Mutating a minibinder against the CRISPR-associated protein CasE

Target, the type I-E CRISPR-associated protein Cas6/Cse3/CasE from Alphaproteobacteria: MSGLWLSRARLCRDASVTALARLLVPEDAGERAAASHRLVWALFADGPERRRDFLWREEAPGRFLILSARPPEDIHRLFKLEMKPFAPALALGDRLGFALRANPVVARPVAPGQRGRRHDVVMDALRDVPPGERAAARPEAVLGAGRAWLARQGLVHGFRLEGEVAVDGYETVSIPRGEGPPARFGVLDFAGVLTVQDPPRFLAALTVGFGRARAFGCGLMLIRRAQ

Starting binder, 84 residues: MKFIEYKYKKSELAEMSDDDLEELQIFVESNKAALKKLYKSAKGKDMTEDFERAYNRFEISQNNLLDDIAEEKEKRKKKRKKKQ

Predicted complex (target, then binder):
């Protein structure tokens, strides 16, 4: 069933790698997300499969967790790499602790016959709040919209949230794109407990990832058994 | 010298979700911008011919990929209009 790999990659700090790392691990979060994708992609780019078939998450600058459909290969010797097969034995009713960094979005119809525009769920929740009042309203919008979004993900992807889900962060990340306007997305961090309600559907969702910006370090749900 | 780059056939782009296609476009544009900045900072210094040739191949390859992405997005837009 699962040919998945869970890996931890840490960028090496020797002199030549350190010089490259200055170009590849910038302090700005948007530049760092794009640079981090380039670094993580280097573990998969030399095979015949040219598609992104991995999810990743930054633990710290230059440190990554990676879930991939094929084992990473560090032919450029950029990382200290640890990897193991990821083959969770999921059953109906399993209780799991989880952590997820995601870009949650909601679709709203724009016009008949057109695809609905995707909106950041926090900005959507604040859309009718006057601009000068949004900072005060944001913590409640983060909790409310974030929890509602993740509950909907559970309905679609075969899990149910247990108790209160921690929702933290709301960080806007801007990805530079040359001379055009940057791409922007909001990031939320979720933590809590879930119960598996459809094991094959949930496993598929873990592989695909949750929300958007998966190329930029979002969508990887970490799981562990909760007792 | 070889720059790390995405390579996709048109058939593979056609199989990508709208979100994945958009994210690929964003990454390719961001990567081009970053490496163009690196190339400009190295120009007029000890830039090897191998580096310059590798950069030129990279730029051509990624521009072609962006053209292919734009073509696929236009095909999807036309297909949706015809179904209305």
């Amino acid at each position: 069933m699962s040919g998945l790999w869970l890996s931890r990659a840490r960028l090496c700090r020797d002199a030549s790698v350190t010089a490259l790392a200055r170009l590849l691990v910038p302090e700005d979060a948007g530049e760092r997300a794009a640079a981090s994708h380039r670094l993580v992609w280097a573990l998969f780019a030399d095979g015949p499969e040219r598609r992104r078939d991995f999810l990743w998450r930054e633990e710290a600058p230059g440190r990554f967790l990676i879930l991939s459909a094929r084992p990473p290969e560090d032919i450029h010797r950029l990382f200290k790499l640890e990897m193991k097969p990821f083959a969770p034995a999921l059953a109906l009713g399993d209780r799991l602790g989880f952590a997820l960094r995601a870009n949650p979005v909601v679709a709203r119809p724009v016009a008949p016959g057109q695809r609905g525009r995707r909106h950041d769920v926090v900005m959507d929740a604040l859309r009718d709040v006057p601009p000068g009042e949004r900072a005060a309203a944001r913590p409640e919008a983060v909790l409310g919209a974030g929890r509602a979004w993740l509950a909907r993900q559970g309905l679609v992807h075969g899990f149910r949230l247990e108790g209160e889900v921690a929702v933290d962060g709301y960080e806007t990340v801007s990805i530079p794109r040359g001379e055009g306007p940057p791409a922007r997305f909001g990031v939320l961090d979720f933590a809590g407990v879930l119960t598996v309600q459809d094991p094959p559907r949930f496993l598929a969702a873990l592989t695909v990832g949750f929300g958007r910006a998966r190329a930029f370090g979002c969508g990887l749900m970490l799981i562990r058994r909760a007792q | 010298m070889k720059f790390i780059e995405y390579k996709y056939k048109k058939s593979e782009l056609a199989e990508m979700s709208d979100d994945d296609l958009e994210e690929l476009q964003i990454f390719v544009e961001s990567n081009k911008a970053a490496l163009k900045k690196l190339y400009k900072s190295a120009k007029g210094k000890d830039m090897t011919e191998d580096f310059e040739r590798a950069y030129n191949r990279f730029e051509i390859s990624q521009n072609n990929l962006l053209d292919d992405i734009a073509e696929e997005k236009e095909k999807r837009k036309k297909k949706r209009k015809k179904k209305q």

The site is rich in arginine. The binder's N-terminal loop runs along target W41 and R50 to R52, while its second helix meets target H37, R38, I175 to R177 and the R212 to F216 loop. All structures and binding outcomes here are computed, not measured. Each candidate mutates the reference, the best binder so far.

1. This candidate carries E12F, L38M and E59I. Binder E12 grazes target R51, L38 rests on target L23, and E59 has no lasting contact. What is the binding consequence? Prediction: Improvement. F12 lies against target R51, M38 keeps the L23 contact, and I59 stays clear. Binder K9 and E15 gain salt bridges to target E49 and R51, though some contacts elsewhere lapse. An aromatic ring suits arginine's flat end, but no mutation can be credited alone. This becomes the reference.

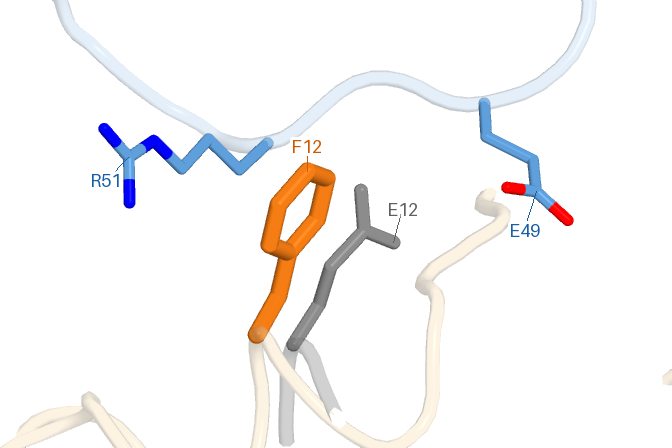
E12F beside target E49 and R51, with the old side chain gray, the new one orange and target residues blue. These views use one predicted model apiece and draw its polar contacts as dashes; the text follows the consensus of the predictions, so the two can differ.

2. Take E22Q with S30M. Binder E22 brushes target R177, and S30 lightly meets target A34, R38 and I175 to R177. What does the pair do to binding? Prediction: It weakens binding greatly. The model cannot place the binder reliably. Methionine may be too long for this enclosed spot, and E22Q removes a charge near an arginine.

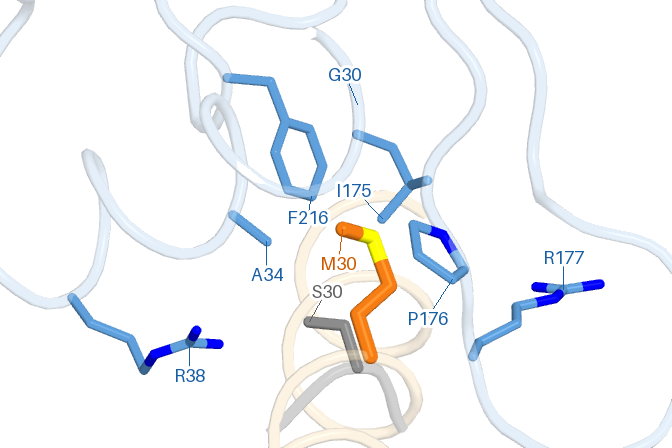
S30M overlaid on the reference pose, near target A34, R38 and P176.

3. Consider D20L with E29A. Binder D20 forms salt bridges with target R52 and R214, and E29 with target R177. Is this a gain-of-binding variant? Prediction: No, it loses heavily. No dependable complex emerges, probably because neither new side chain can pair with arginine.

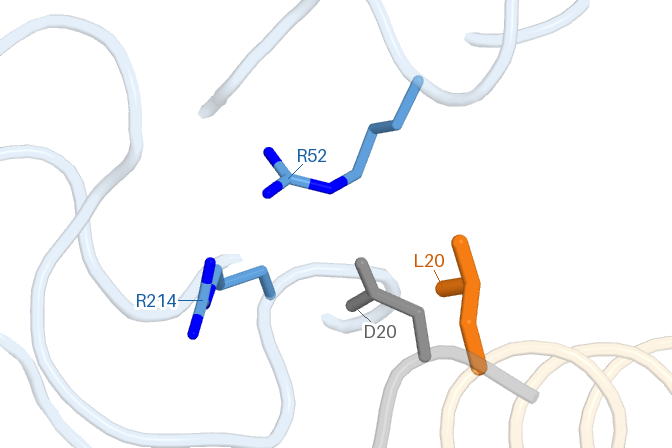
D20L with target R52 and R214.

4. The mutations are S30V and A34S. Binder S30 sits loosely between target R38 and P176, and binder A34 skims target R38. Is this candidate tighter or looser than the reference? Prediction: Far looser. Its placement is uncertain. Valine offers no side-chain hydrogen bond, and both replacements favor helices only weakly, which may contribute.

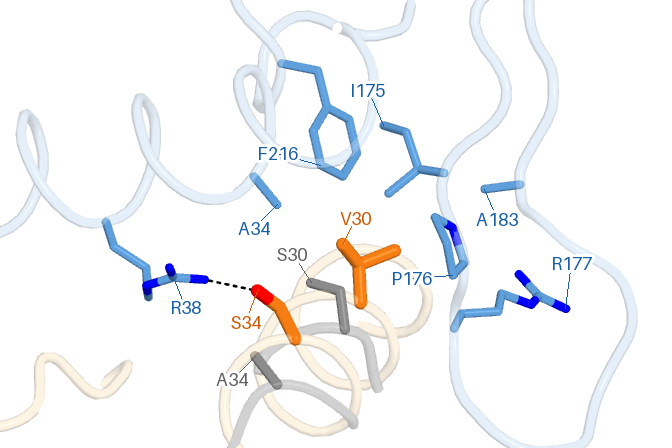
S30V and A34S near target A34, R38 and P176.

5. Here Y6R joins S30W. Binder Y6 leans on target W41, and S30 lies near target I175 and P176. Claim: this candidate should bind better. Agree or disagree? Prediction: Disagree; it binds much worse. The model settles on no clear arrangement. Tryptophan may crowd the site, while arginine trades an aromatic contact for positive charge near a positive surface.

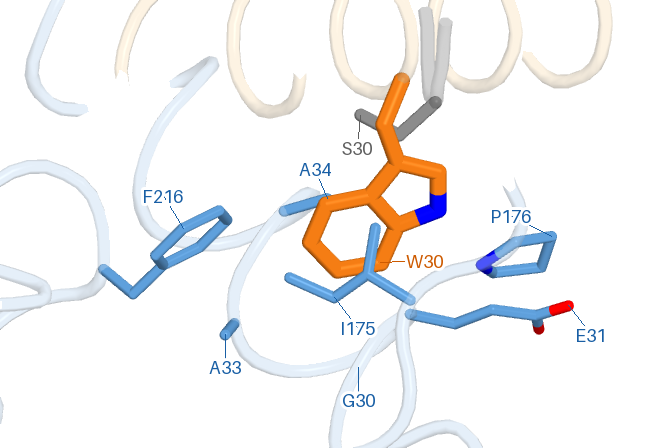
S30W among target A34, I175, P176 and F216.

6. Try E23M with S30N. Binder E23 hydrogen-bonds to the target backbone at A213, R214 and A215, while S30 makes only glancing contacts. Briefly, what is the binding consequence? Prediction: Steep decline. No trustworthy pose results. Methionine cannot replace a carboxylate's hold on backbone NH groups, a plausible cause, although the two mutations are not separated.

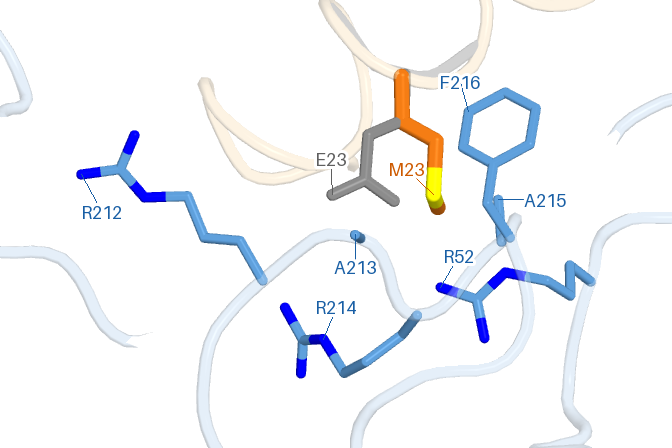
E23M overlaid on the reference pose, beside target A213, R214 and A215.

7. This candidate pairs K7V with K37T. Binder K7 grazes target P48 to R50, and K37 forms a salt bridge with target E31. What happens to binding? Prediction: Nothing notable; it holds steady. V7 stays peripheral, T37 loses the bridge, and binder Y6 gains contact with target R38. Neither lysine seems essential. The reference is unchanged.

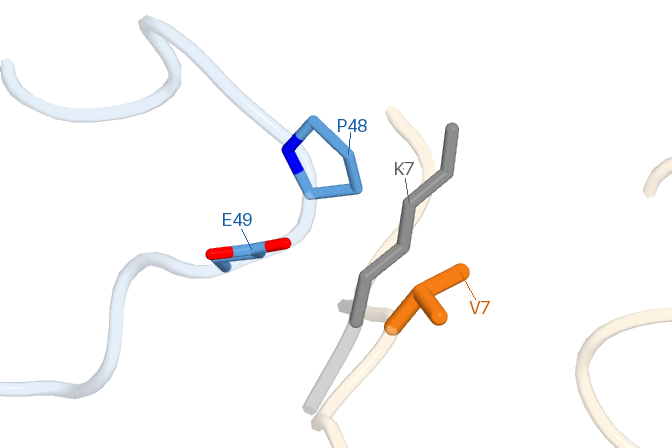
K7V near target P48 and E49.

8. Consider F58Y and I60A in the binder's third helix, where neither original residue touches the target steadily. Is this a gain-of-binding variant? Prediction: Yes, it gains binding. Y58 reaches target L24, while A60 stays clear. Binder K2 gains a backbone hydrogen bond to target R22, and F3 settles against target R22 and L24. The pair may help seat the N-terminus on this patch. Both mutations enter the reference.

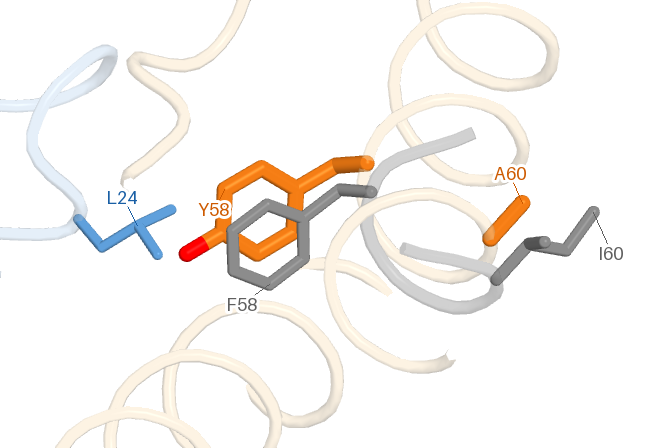
F58Y and I60A, with target L24.

9. The mutations are M1W, E23W and M38F. Binder M1 contacts target A21, E23 grips the target backbone at A213 to A215, and M38 rests on target L24. Tighter or looser than the reference? Prediction: Looser. W1 keeps target A21, and F38 switches to it. W23 lies against target F185, R212, A213 and F216 but loses the backbone hydrogen bonds, and binder S30 loses one to target R38. Added bulk apparently fails to repay these polar contacts.

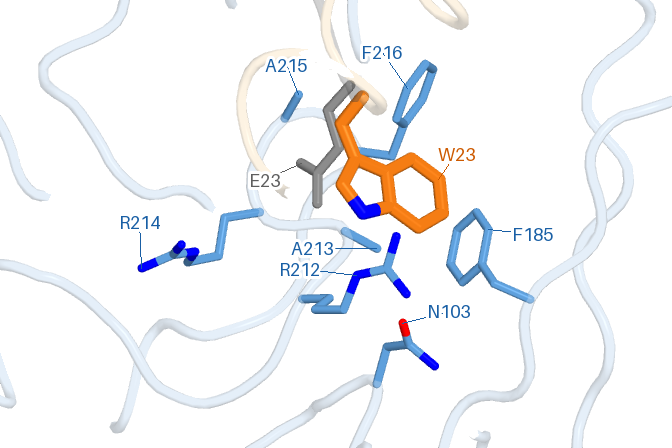
E23W among target F185, R212, A213 and F216.

10. Take F12Y, S30D and M38D. Binder F12 touches target E49, M38 touches target L24, and S30 now hydrogen-bonds to target H37, R38 and the P176 backbone. Claim: this candidate should bind better. Agree or disagree? Prediction: Disagree; it binds far worse. The docking becomes unreliable. Aspartate suits a leucine neighbor poorly and, when charged, cannot donate a hydrogen bond to a backbone carbonyl; either could matter.

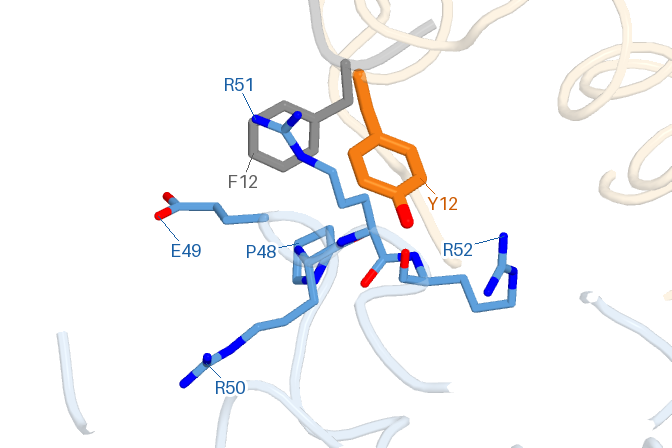
F12Y overlaid on the reference pose, near target E49, R50 and R51.

11. Here F27E accompanies S30N. Binder F27 rests against target H37, R38 and W41, and S30 hydrogen-bonds to target H37, R38 and P176. What is the binding consequence? Prediction: Improvement. E27 contacts target H37, A215 and F216 and forms a salt bridge with target R52, which binder D20 gives up. N30 bonds to target R38 and the P176 backbone, as suits an amide that both donates and accepts. Its presence here points to E23M as the likelier liability in candidate 6, though the backgrounds differ. Both mutations are carried forward.

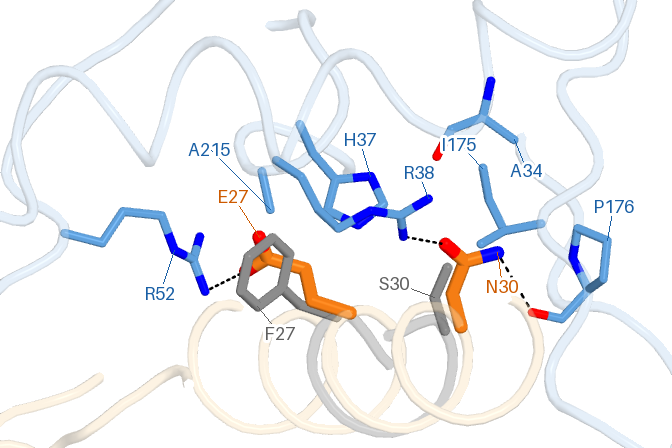
F27E and S30N with target H37, R38, R52 and P176.

12. Try I26Y with A33V. Binder I26 nestles among target I175, R177, A183 and F216, and A33 skims target R177 and G178. What does the pair do to binding? Prediction: It weakens binding sharply. No convincing complex forms. Tyrosine may overfill the largely nonpolar pocket, though valine could also disturb the helix.

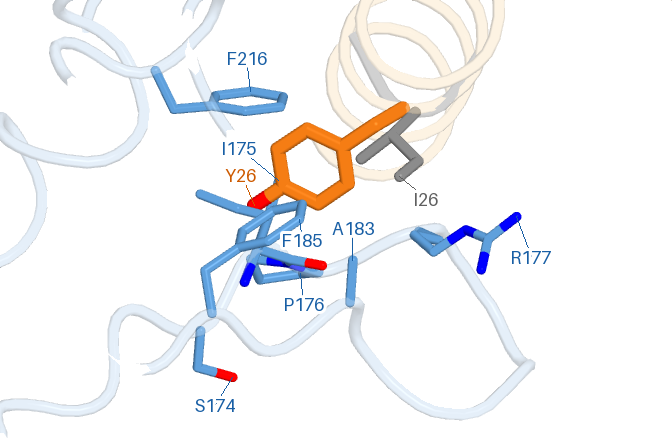
I26Y overlaid on the reference pose, among target I175, A183 and F216.

13. This candidate combines K7R, E22R and L35R. Binder K7 brushes target W41 and R50, E22 brushes target R177, and L35 rests on target L24. Is it a gain-of-binding variant? Prediction: No, it loses badly. The binder's position is unresolved. Repulsion from the target's arginines and a lost nonpolar contact are both plausible causes.

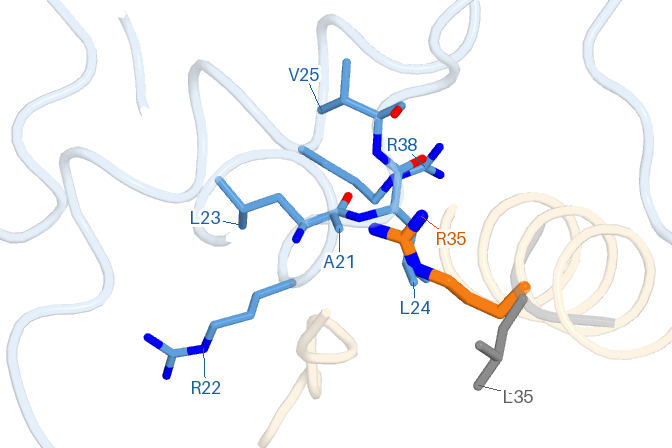
L35R overlaid on the reference pose, near target L23, L24 and R38.

14. Consider E23K with L35I. Binder E23 holds the target backbone at A213 to A215, and L35 meets target L24. Tighter or looser than the reference? Prediction: Much looser. The model finds no secure fit. Lysine cannot accept those hydrogen bonds and brings positive charge near target R212 and R214, probably a greater disruption than reshaping the leucine.

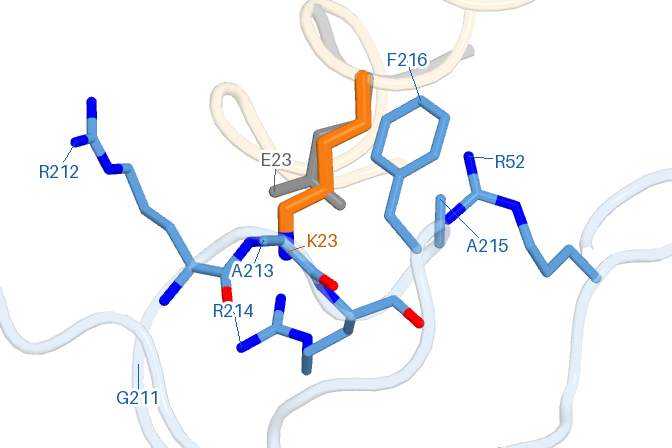
E23K overlaid on the reference pose, beside target R212 to F216.

15. The mutations are I4V and D20N. Binder I4 contacts target R22, L23, W41 and H76, with a backbone hydrogen bond to R22. Binder D20 forms a salt bridge with target R214 and a backbone hydrogen bond to target R52. Claim: this candidate should bind better. Agree or disagree? Prediction: Disagree; it binds far worse. No pose is well supported. Both changes look conservative, but one may underfill a pocket and the other removes a paired charge.

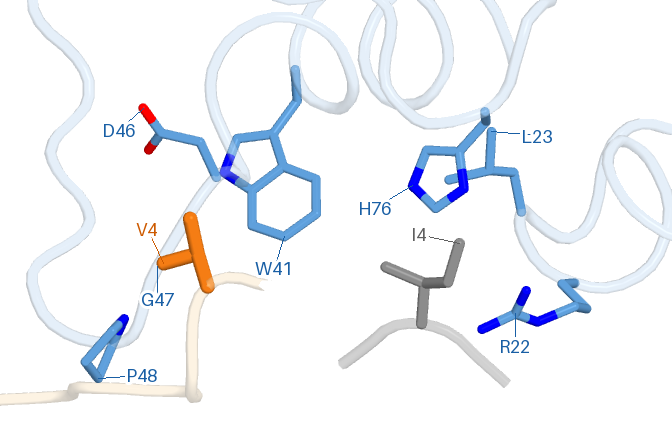
I4V overlaid on the reference pose, among target R22, L23, W41 and H76.

16. Take E5Q with D19N. Binder E5 grazes target W41 and R50, while D19 forms a salt bridge with target R118 and leans on target R212. Briefly, what is the binding consequence? Prediction: A large decline. The complex is poorly defined. Amides preserve shape but not charge, suggesting that attraction to the arginines matters.

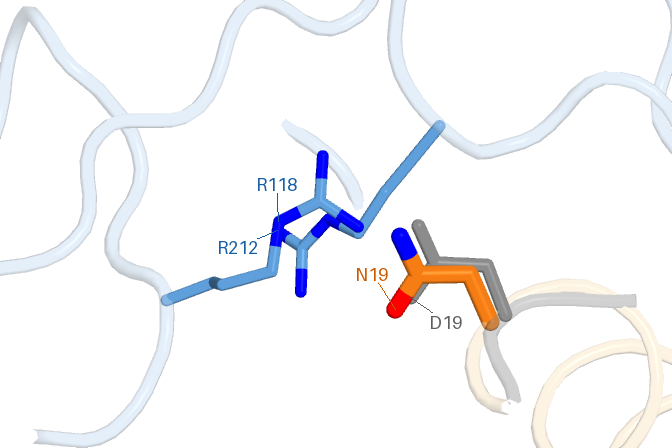
D19N overlaid on the reference pose, with target R118 and R212.

Candidate 11 is the best overall, carrying E12F, F27E, S30N, L38M, F58Y, E59I and I60A. It has a confidently modelled interface and is predicted to bind far better than the start.

Final binder: MKFIEYKYKKSFLAEMSDDDLEELQIEVENNKAALKKMYKSAKGKDMTEDFERAYNRYIASQNNLLDDIAEEKEKRKKKRKKKQ

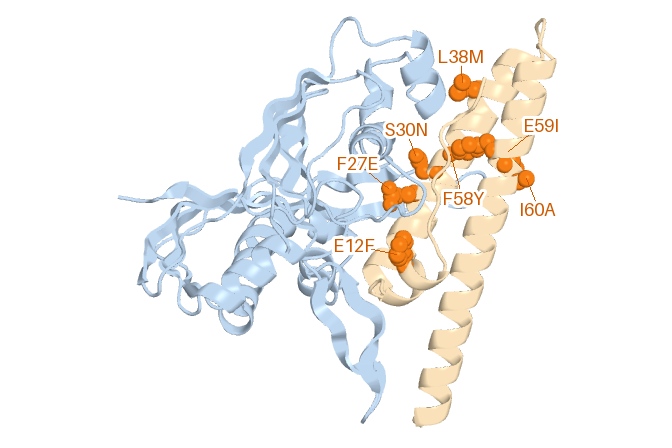
The final complex, with the target pale blue, the binder pale orange and side chains that differ from the start as orange spheres.

What does this target want? Since mutations come in groups, the roles of single positions are inferred. The predictions favor acidic binder residues facing target arginines: D19 at R118, D20 at R214, E27 at R52 and E29 at R177. Binder E23 appears central, holding the target backbone at A213 to A215; every candidate replacing it fares worse. Binder position 30 suits a small, neutral hydrogen-bonder, asparagine or serine.

Nonpolar contacts complete the interface: binder I4 and Y6 at target W41, F12 at target R51, I26 beside target I175 and F216, and F3, L35, M38 and Y58 around target L24. The predictions argue against neutralizing the paired acids, adding positive charge to the binding face, resizing I4 or I26, and placing bulky, nonpolar or acidic side chains at position 30.